# Refining a minibinder against dihydroorotate dehydrogenase

The target is dihydroorotate dehydrogenase from Bacillota, possibly a single domain of it, and the binder is a helical protein of 93 residues. All structures and binding effects described here, however plausible, are computed rather than measured.

Target sequence: MSVFVVGGDRIQTIKENLKEMGFNKISHVTGRRTRHRKIQVPTNTDLVLILTDYVGHTVVESIKEQSKSQNTRIVYSRRAWTSIEKTLKNTIGEN

Starting design: PDYLAEFDKLADELEPVDESTFKRVARKMMSMAKELKKAAKSDELKSTIDIYLDRLEEMYRVSDELDDDSWDRRAYTLSYYEDKILDLIEAEQ

Predicted complex (target, then binder):
């Protein structure tokens, strides 16, 4: 599965934990500046994960529109791994 | 000087998460922001630059003490004020 992570700067631990959950393709952008509104969700992305406290609202709105157009699931979480893990288990089921 | 272009360029360079790069670029940004304040016309731009400088100088001082969440939170705050400053510069032109 592939995930596009939006938010945060220093997310290496989050990336490592995502790999352990079975995400073998991980893309990341910080999304903290309004000029990042031109960020494009990569093609063949299975999931968009937005770290809610660290992303500009115009970036969030742009990614929401792209995710709708591509029929890509989008989820929101705080950056704490326990929150991310809980959100992902609810989204991708019991695996 | 083209303050809009130079400030925007330095704001983009603060994207690296590497501490040594952050400190090098932050020093350049502090100098640029102080010069921008001298050229600023509106009180709103001047006060926004003051807030930005305060946040930037604090992060510079403590950057080696930050865990990842504190780094990310402070980096987000810097970007918020950088965007506000850029909008205000454009409004003065």

The starting design lies against arginine-rich target loops, mainly through helix 4. Early in that helix, binder Asp72 hydrogen bonds to the backbone of target Asp9 and Arg10 and forms a salt bridge with target Arg79. Midway, binder Ala75, Tyr76 and Ser79 meet target Arg32. Further along, binder Asp83, Leu86 and Glu90 cover the target's Arg33 to Arg35. Helix 1 and the following loop add a second patch, where binder Asp8 and Asp12 pair with target Arg33, and binder Glu15 hydrogen bonds to target Thr30.

Each step makes substitutions in the parent, the best binder so far.

Step 1. In helix 4, Arg73 to Met and Tyr76 to Leu are expected to leave affinity about the same. Methionine rests against target Tyr54 as arginine did, while the smaller leucine still reaches target Arg32 and Tyr54 but not Val55. Aliphatic side chains seem adequate for this packing, but the parent is kept.

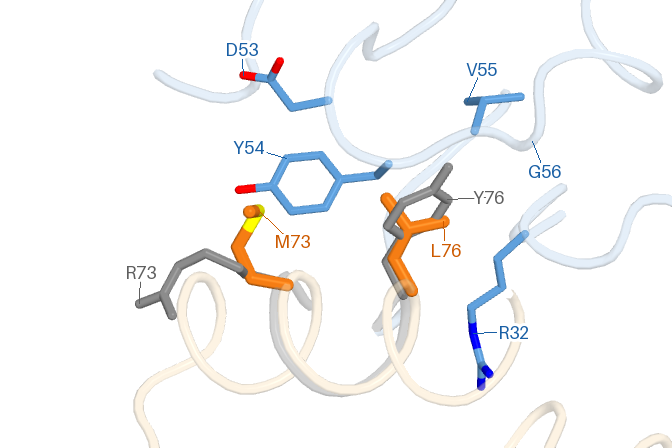
Arg73 to Met and Tyr76 to Leu near target Arg32, Tyr54 and Val55, with old side chains gray, new ones orange and target residues blue. Only one of the repeated predictions is pictured each time, with dashes for its possible hydrogen bonds; the description keeps to bonds found in a majority of the models.

Step 2. Ala75 to Thr, in helix 4, is expected to enhance affinity. The position keeps its packing and backbone hydrogen bond with target Arg32, and now also touches and hydrogen bonds to target Asp9. Threonine's hydroxyl suits a neighboring carboxylate, which probably explains the gain. This design becomes the parent.

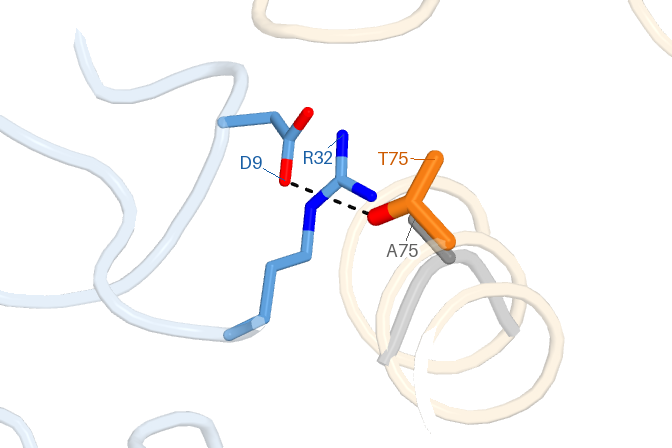
Ala75 to Thr with target Asp9 and Arg32.

Step 3. Glu15 to Tyr, in the loop after helix 1, and Asp83 to Glu, in helix 4, are expected to reduce affinity. Tyrosine lies against target Arg32 but gives up the salt bridge to it and the hydrogen bond to target Thr30. Binder Glu83 still pairs with target Arg33 but misses the backbone of target Thr34. Either change could be responsible, and neither is kept.

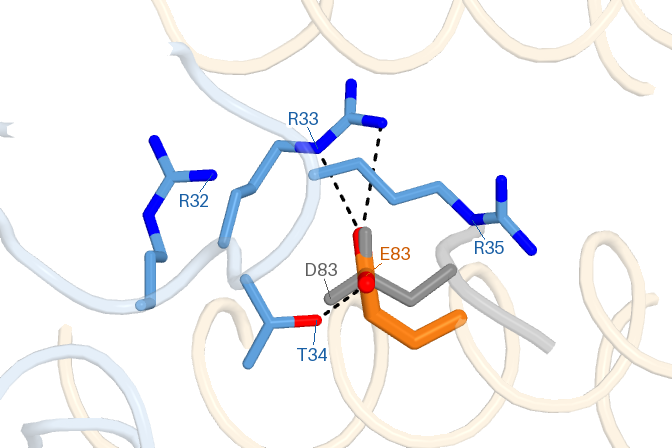
Asp83 to Glu beside target Arg33, Thr34 and Arg35.

Step 4. Glu15 to Asp in the loop, with Asp69 to Glu in helix 4, is expected to enhance affinity greatly. The shorter Asp15 keeps its bonds to target Thr30 and Arg32, nestles against target Arg32 and Arg33, and adds a salt bridge and a backbone hydrogen bond with target Arg37. Binder Asp12 also pairs with that arginine, while binder Glu69 repeats its predecessor's contacts. This points to position 15, although the substitutions are not tested apart. Both enter the parent.

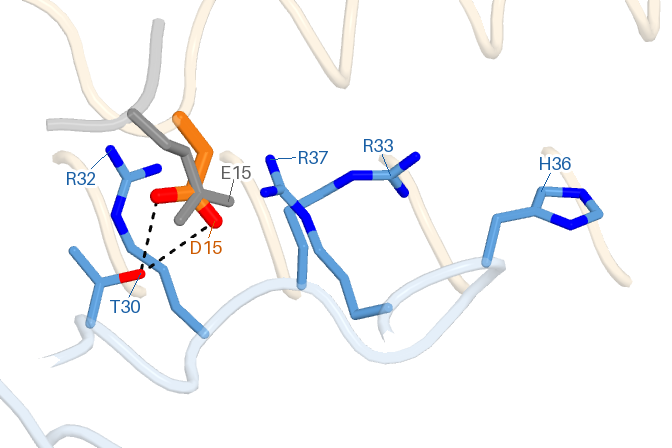
Glu15 to Asp among target Thr30, Arg32, Arg33 and Arg37.

Step 5. Met32 to Leu in helix 2 and Asp64 to Leu in helix 3 make no appreciable difference to predicted affinity. Neither position has a lasting contact with the target before or after, so the extra leucines have no evident partner there. The parent stands.

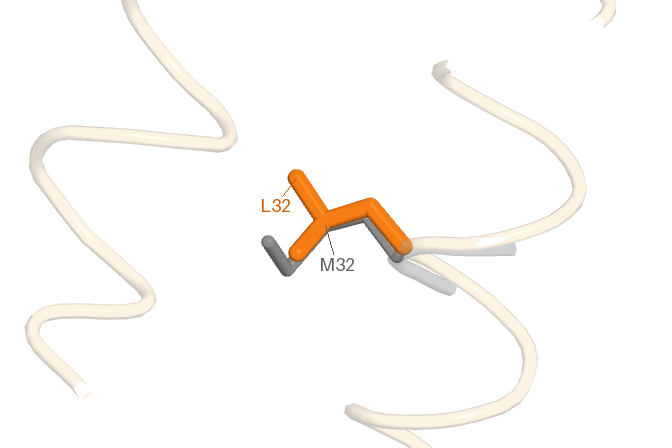
Met32 to Leu, with no target residue near enough to draw.

Step 6. Arg73 to Lys and Asp83 to Leu, both in helix 4, are expected to reduce affinity. Lysine settles against target Tyr54, which the arginine only grazed. Leucine stays beside target Arg35 but cannot reproduce the salt bridge to target Arg33 or the hydrogen bonding to Thr34. That polar loss is the likelier cause, and the pair is dropped.

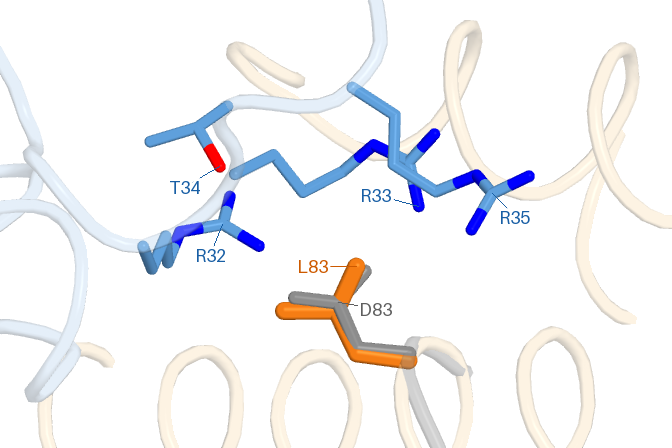
Asp83 to Leu near target Arg33, Thr34 and Arg35.

Step 7. With Trp71 to Met and Thr75 to Trp in helix 4, expected affinity falls sharply. The variant cannot be placed reliably on the target, so its contacts are unknown. In the parent, Trp71 covers target Asp9 and Arg10, and Thr75 sits against target Asp9 and Arg32, where a bulky indole may not fit. Both parent residues stay.

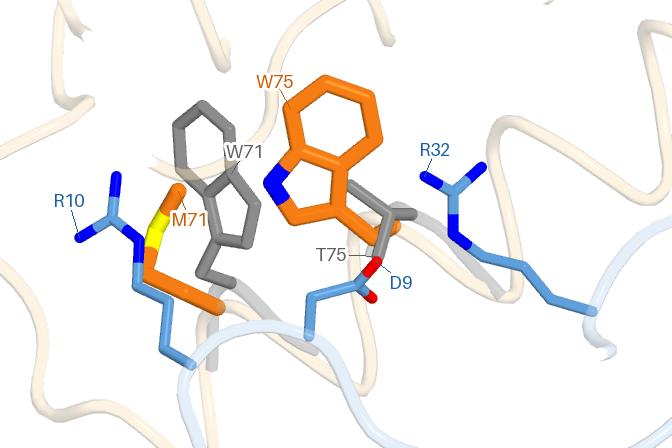
Trp71 to Met and Thr75 to Trp with target Asp9, Arg10 and Arg32.

Step 8. Leu66 to Phe, in the loop before helix 4, and Asp72 to Pro, within that helix, are expected to reduce affinity greatly. No dependable binding arrangement emerges. Binder Leu66 only brushed target Arg10, so suspicion falls on the proline, which lacks the carboxylate that held the target's backbone and Arg79 and may also distort the helix. The parent is unchanged.

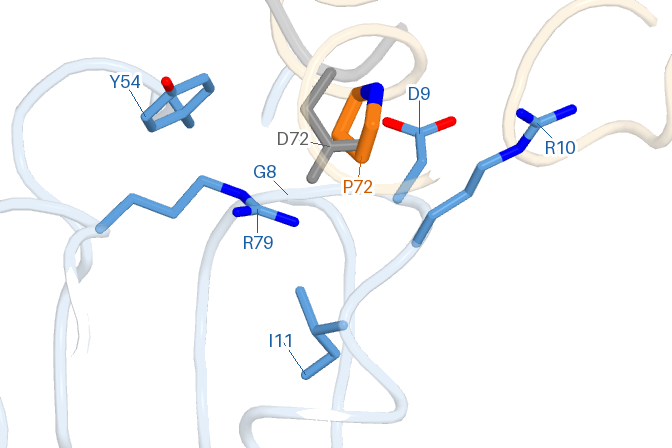
Asp72 to Pro, with the variant laid onto the earlier design's pose, near target Asp9, Arg10 and Arg79.

Step 9. Asp8 to Asn in helix 1 and Asp15 to Gln in the loop bring a large predicted loss of affinity. Binder Asn8 trades a salt bridge to target Arg33 for a hydrogen bond and lets go of target His36. Binder Gln15 merely skims target Arg32. Neutral amides appear to be poor replacements for acids amid so much positive charge, and both are discarded.

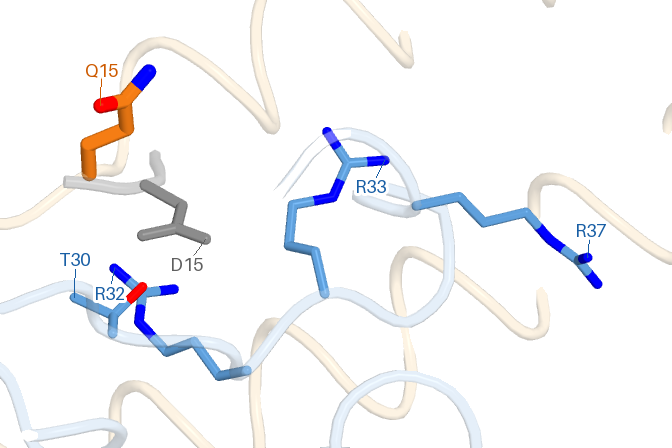
Asp15 to Gln with target Thr30, Arg32, Arg33 and Arg37.

Step 10. Early in helix 4, Glu69 to Ile and Asp72 to Tyr are expected to reduce affinity severely. The modelled complex is too uncertain to interpret. Isoleucine cannot make glutamate's hydrogen bond to target Tyr54, and tyrosine would put a large neutral ring where a small acid met the target's backbone and Arg79. Neither is carried forward.

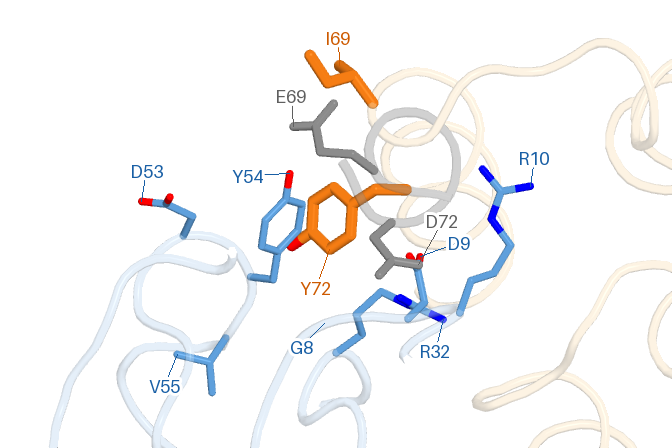
Glu69 to Ile and Asp72 to Tyr near target Asp9, Arg10 and Tyr54.

Step 11. Asp72 to Glu and Asp83 to Thr, both in helix 4, lower expected affinity steeply. The binder finds no convincing position on the target. Glutamate preserves the charge at position 72, so reach may matter there, but removing the acid beside target Arg33 and Thr34 could also account for the result. The parent keeps both aspartates.

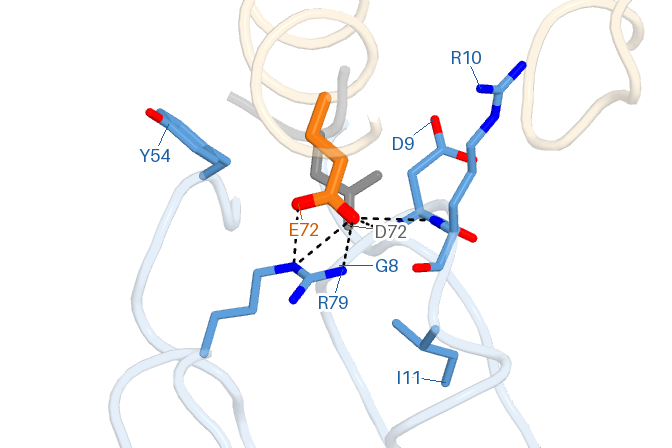
Asp72 to Glu beside target Asp9, Arg10, Tyr54 and Arg79.

Step 12. On its own, the loop substitution Asp15 to Tyr is expected to reduce affinity greatly. The ring leans on target Arg32, but the salt bridges to target Arg32 and Arg37 and the hydrogen bond to Thr30 disappear. Neighboring binder Leu14 also loses its backbone bond to target Arg32. Aromatic packing apparently cannot replace this polar network, and Asp15 stays.

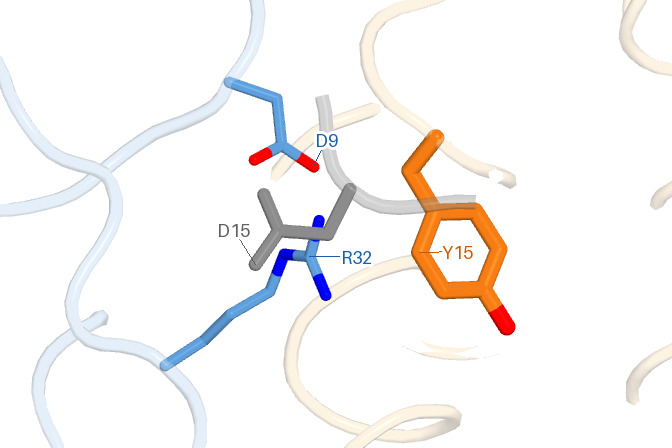
Asp15 to Tyr, with the old binder laid onto the new pose, near target Asp9 and Arg32.

Step 13. Combining Pro16 to Glu in the loop with Asp83 to Glu in helix 4 causes a large drop in predicted affinity. Binder Glu83 engages target Arg33, Thr34 and Arg35, though no longer bonding to the Thr34 backbone, and binder Glu16 finds no stable partner. Binder Leu14 loses its backbone bond to target Arg32, so proline may have helped shape the loop. The contacts do not readily explain so large a drop, and the parent remains.

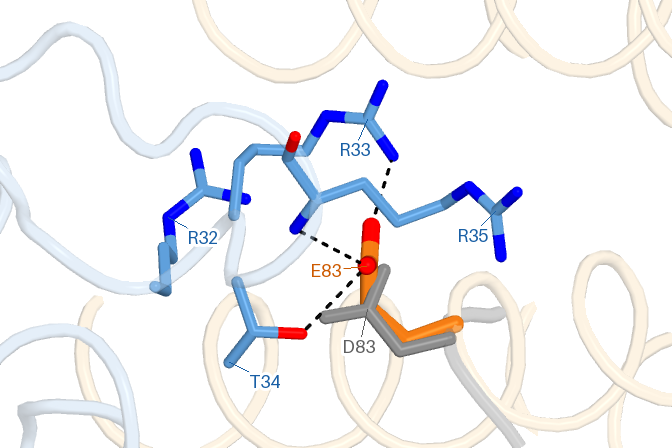
Asp83 to Glu with target Arg32, Arg33, Thr34 and Arg35.

Step 14. Leu14 to Gln, at the end of helix 1, and Val17 to Trp, in the adjoining loop, are expected to reduce affinity strongly. Glutamine hydrogen bonds to target Thr30, and tryptophan makes a backbone hydrogen bond with target Arg10. However, position 14 no longer bonds to target Arg32, and binder Asp15 loses both its packing there and its bond to target Thr30. The new contacts seem to displace more useful ones, and the variant is set aside.

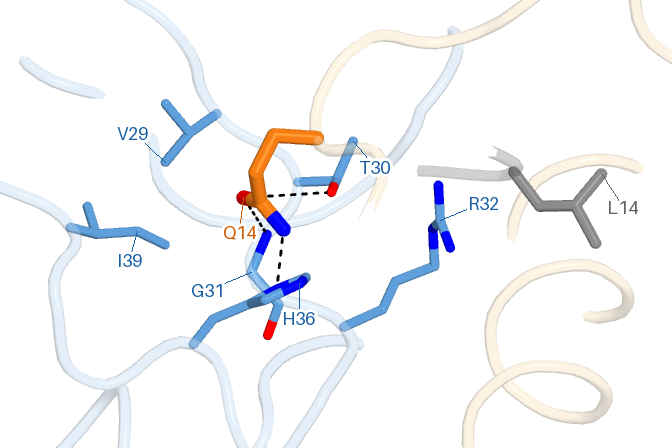
Leu14 to Gln, with the old binder laid onto the new pose, near target Thr30, Arg32 and His36.

Step 15. For Asp8 to Ser in helix 1 and Asp68 to Trp in helix 4, expected affinity is far below the parent's. There is no trustworthy model of the new interface. Binder Asp8 had paired with target Arg33 and binder Asp68 lay against target Arg10, so lost charge attraction and added bulk are both possible causes. Neither substitution is adopted.

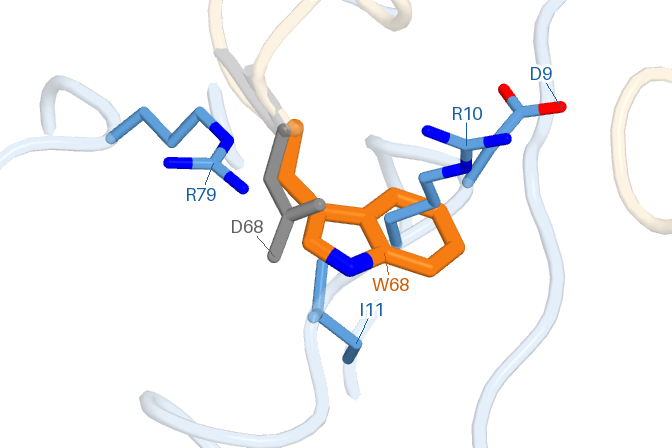
Asp68 to Trp, with the variant laid onto the earlier design's pose, near target Asp9, Arg10 and Arg79.

Step 16. Thr75 to Asn and Asp83 to Tyr, along helix 4, are expected to reduce affinity greatly. How this variant would sit is unresolved. Asparagine may fit less well than threonine beside target Asp9, and tyrosine replaces a compact acid at target Thr34 with a bulky ring, but their effects cannot be separated. The parent is retained.

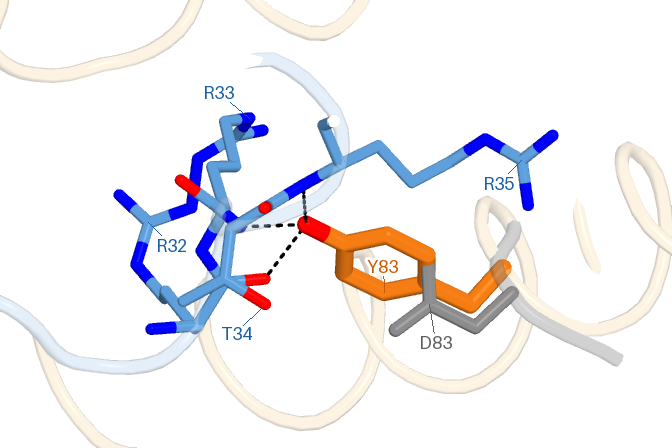
Asp83 to Tyr near target Arg33, Thr34 and Arg35.

Step 17. Phe7 to Ile and Asp12 to Gly, both in helix 1, are expected to enhance affinity. Position 7 has no persistent target contact in either form. Glycine gives up the salt bridges to target Arg33 and Arg37, and binder Asp83 loses its own to Arg33, while binder Asp8 gains a backbone hydrogen bond with that residue. The contacts do not clearly explain the gain, though glycine may let the helix settle differently. This design becomes the parent.

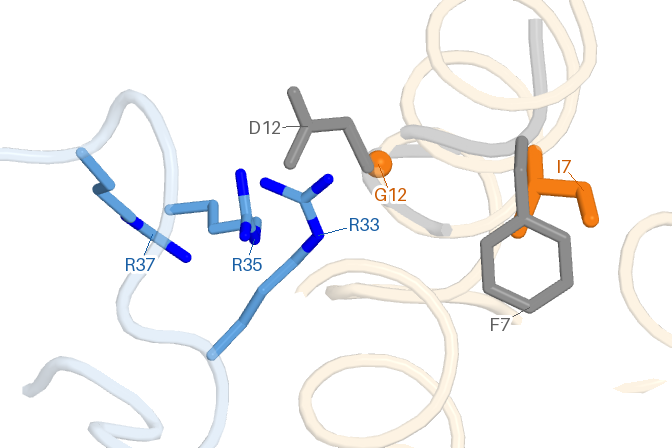
Phe7 to Ile and Asp12 to Gly with target Arg33, Arg35 and Arg37.

Step 18. Asp15 to Gln in the loop and Glu90 to Asn late in helix 4 cut predicted affinity sharply. Glutamine still bonds to target Thr30 and touches Arg33 but has no salt bridge to target Arg32. Asparagine hardly reaches target Arg35, the glutamate's former partner. Lost charge pairing is the probable cause, and both acids stay.

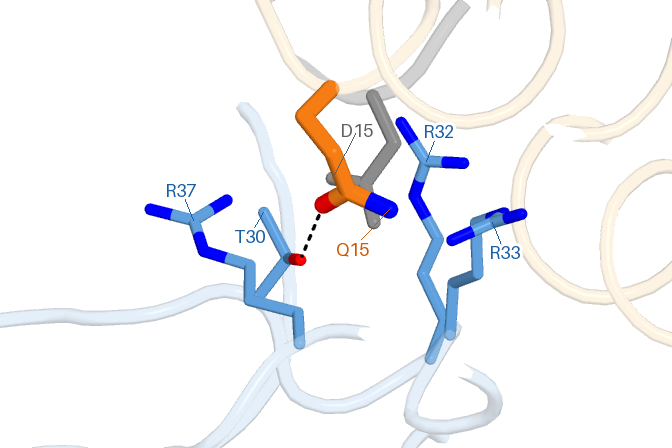
Asp15 to Gln beside target Thr30, Arg32, Arg33 and Arg37.

Step 19. Asp15 to Ser, alone in the loop, is expected to reduce affinity greatly. Serine makes only glancing contact with target Asp9, Thr30 and Arg32, and binder Leu14 and Thr75 both lose their backbone bonds to that arginine. This suggests that aspartate helps hold target Arg32 in place for other parts of the binder. The parent is kept.

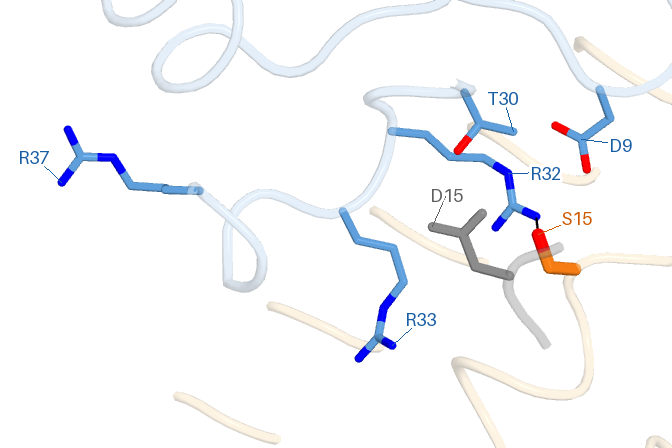
Asp15 to Ser near target Asp9, Thr30 and Arg32.

The best design is the one from step 17, carrying Phe7 to Ile, Asp12 to Gly, Glu15 to Asp, Asp69 to Glu and Ala75 to Thr. Its expected affinity is far above that of the starting design, and its interface is predicted with confidence.

Final design: PDYLAEIDKLAGELDPVDESTFKRVARKMMSMAKELKKAAKSDELKSTIDIYLDRLEEMYRVSDELDDESWDRRTYTLSYYEDKILDLIEAEQ

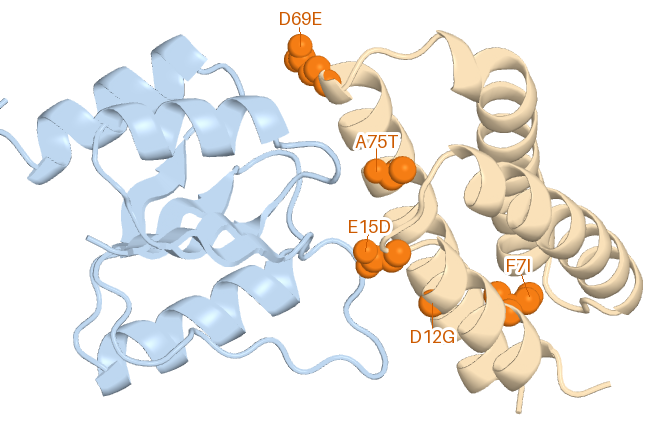
The whole final complex, with the target pale blue, the binder pale orange and side chains that differ from the start as orange spheres.

Against this target, the predictions favor well-placed acids facing the arginine-rich loops. The clearest evidence concerns binder positions 15 and 75, where single substitutions isolate the effect. Position 15 favors aspartate, engaging target Thr30 and Arg32, far above tyrosine or serine, despite the nearby negative charge of target Asp9. Position 75 favors threonine over alanine, apparently for its bond to that same target aspartate.

Paired substitutions also support keeping binder Asp72 against the target's Asp9 and Arg10 backbone, and binder Asp83 at target Thr34. Every variant that replaces either has lower predicted affinity, even with glutamate. More tentatively, the predictions favor binder Asp8, Asp68 and Glu90 opposite target Arg33, Arg10 and Arg35, respectively. Binder Trp71, Tyr76 and Leu86 supply packing, with some apparent latitude at positions 73 and 76.

The predictions argue against bulky rings at binder positions 15, 72, 75 and 83, and against remodelling the residues that flank binder Asp15. Yet not every acid is needed, since the best design has glycine at position 12. Where a charge sits, and how far it reaches, appears to matter more than the total.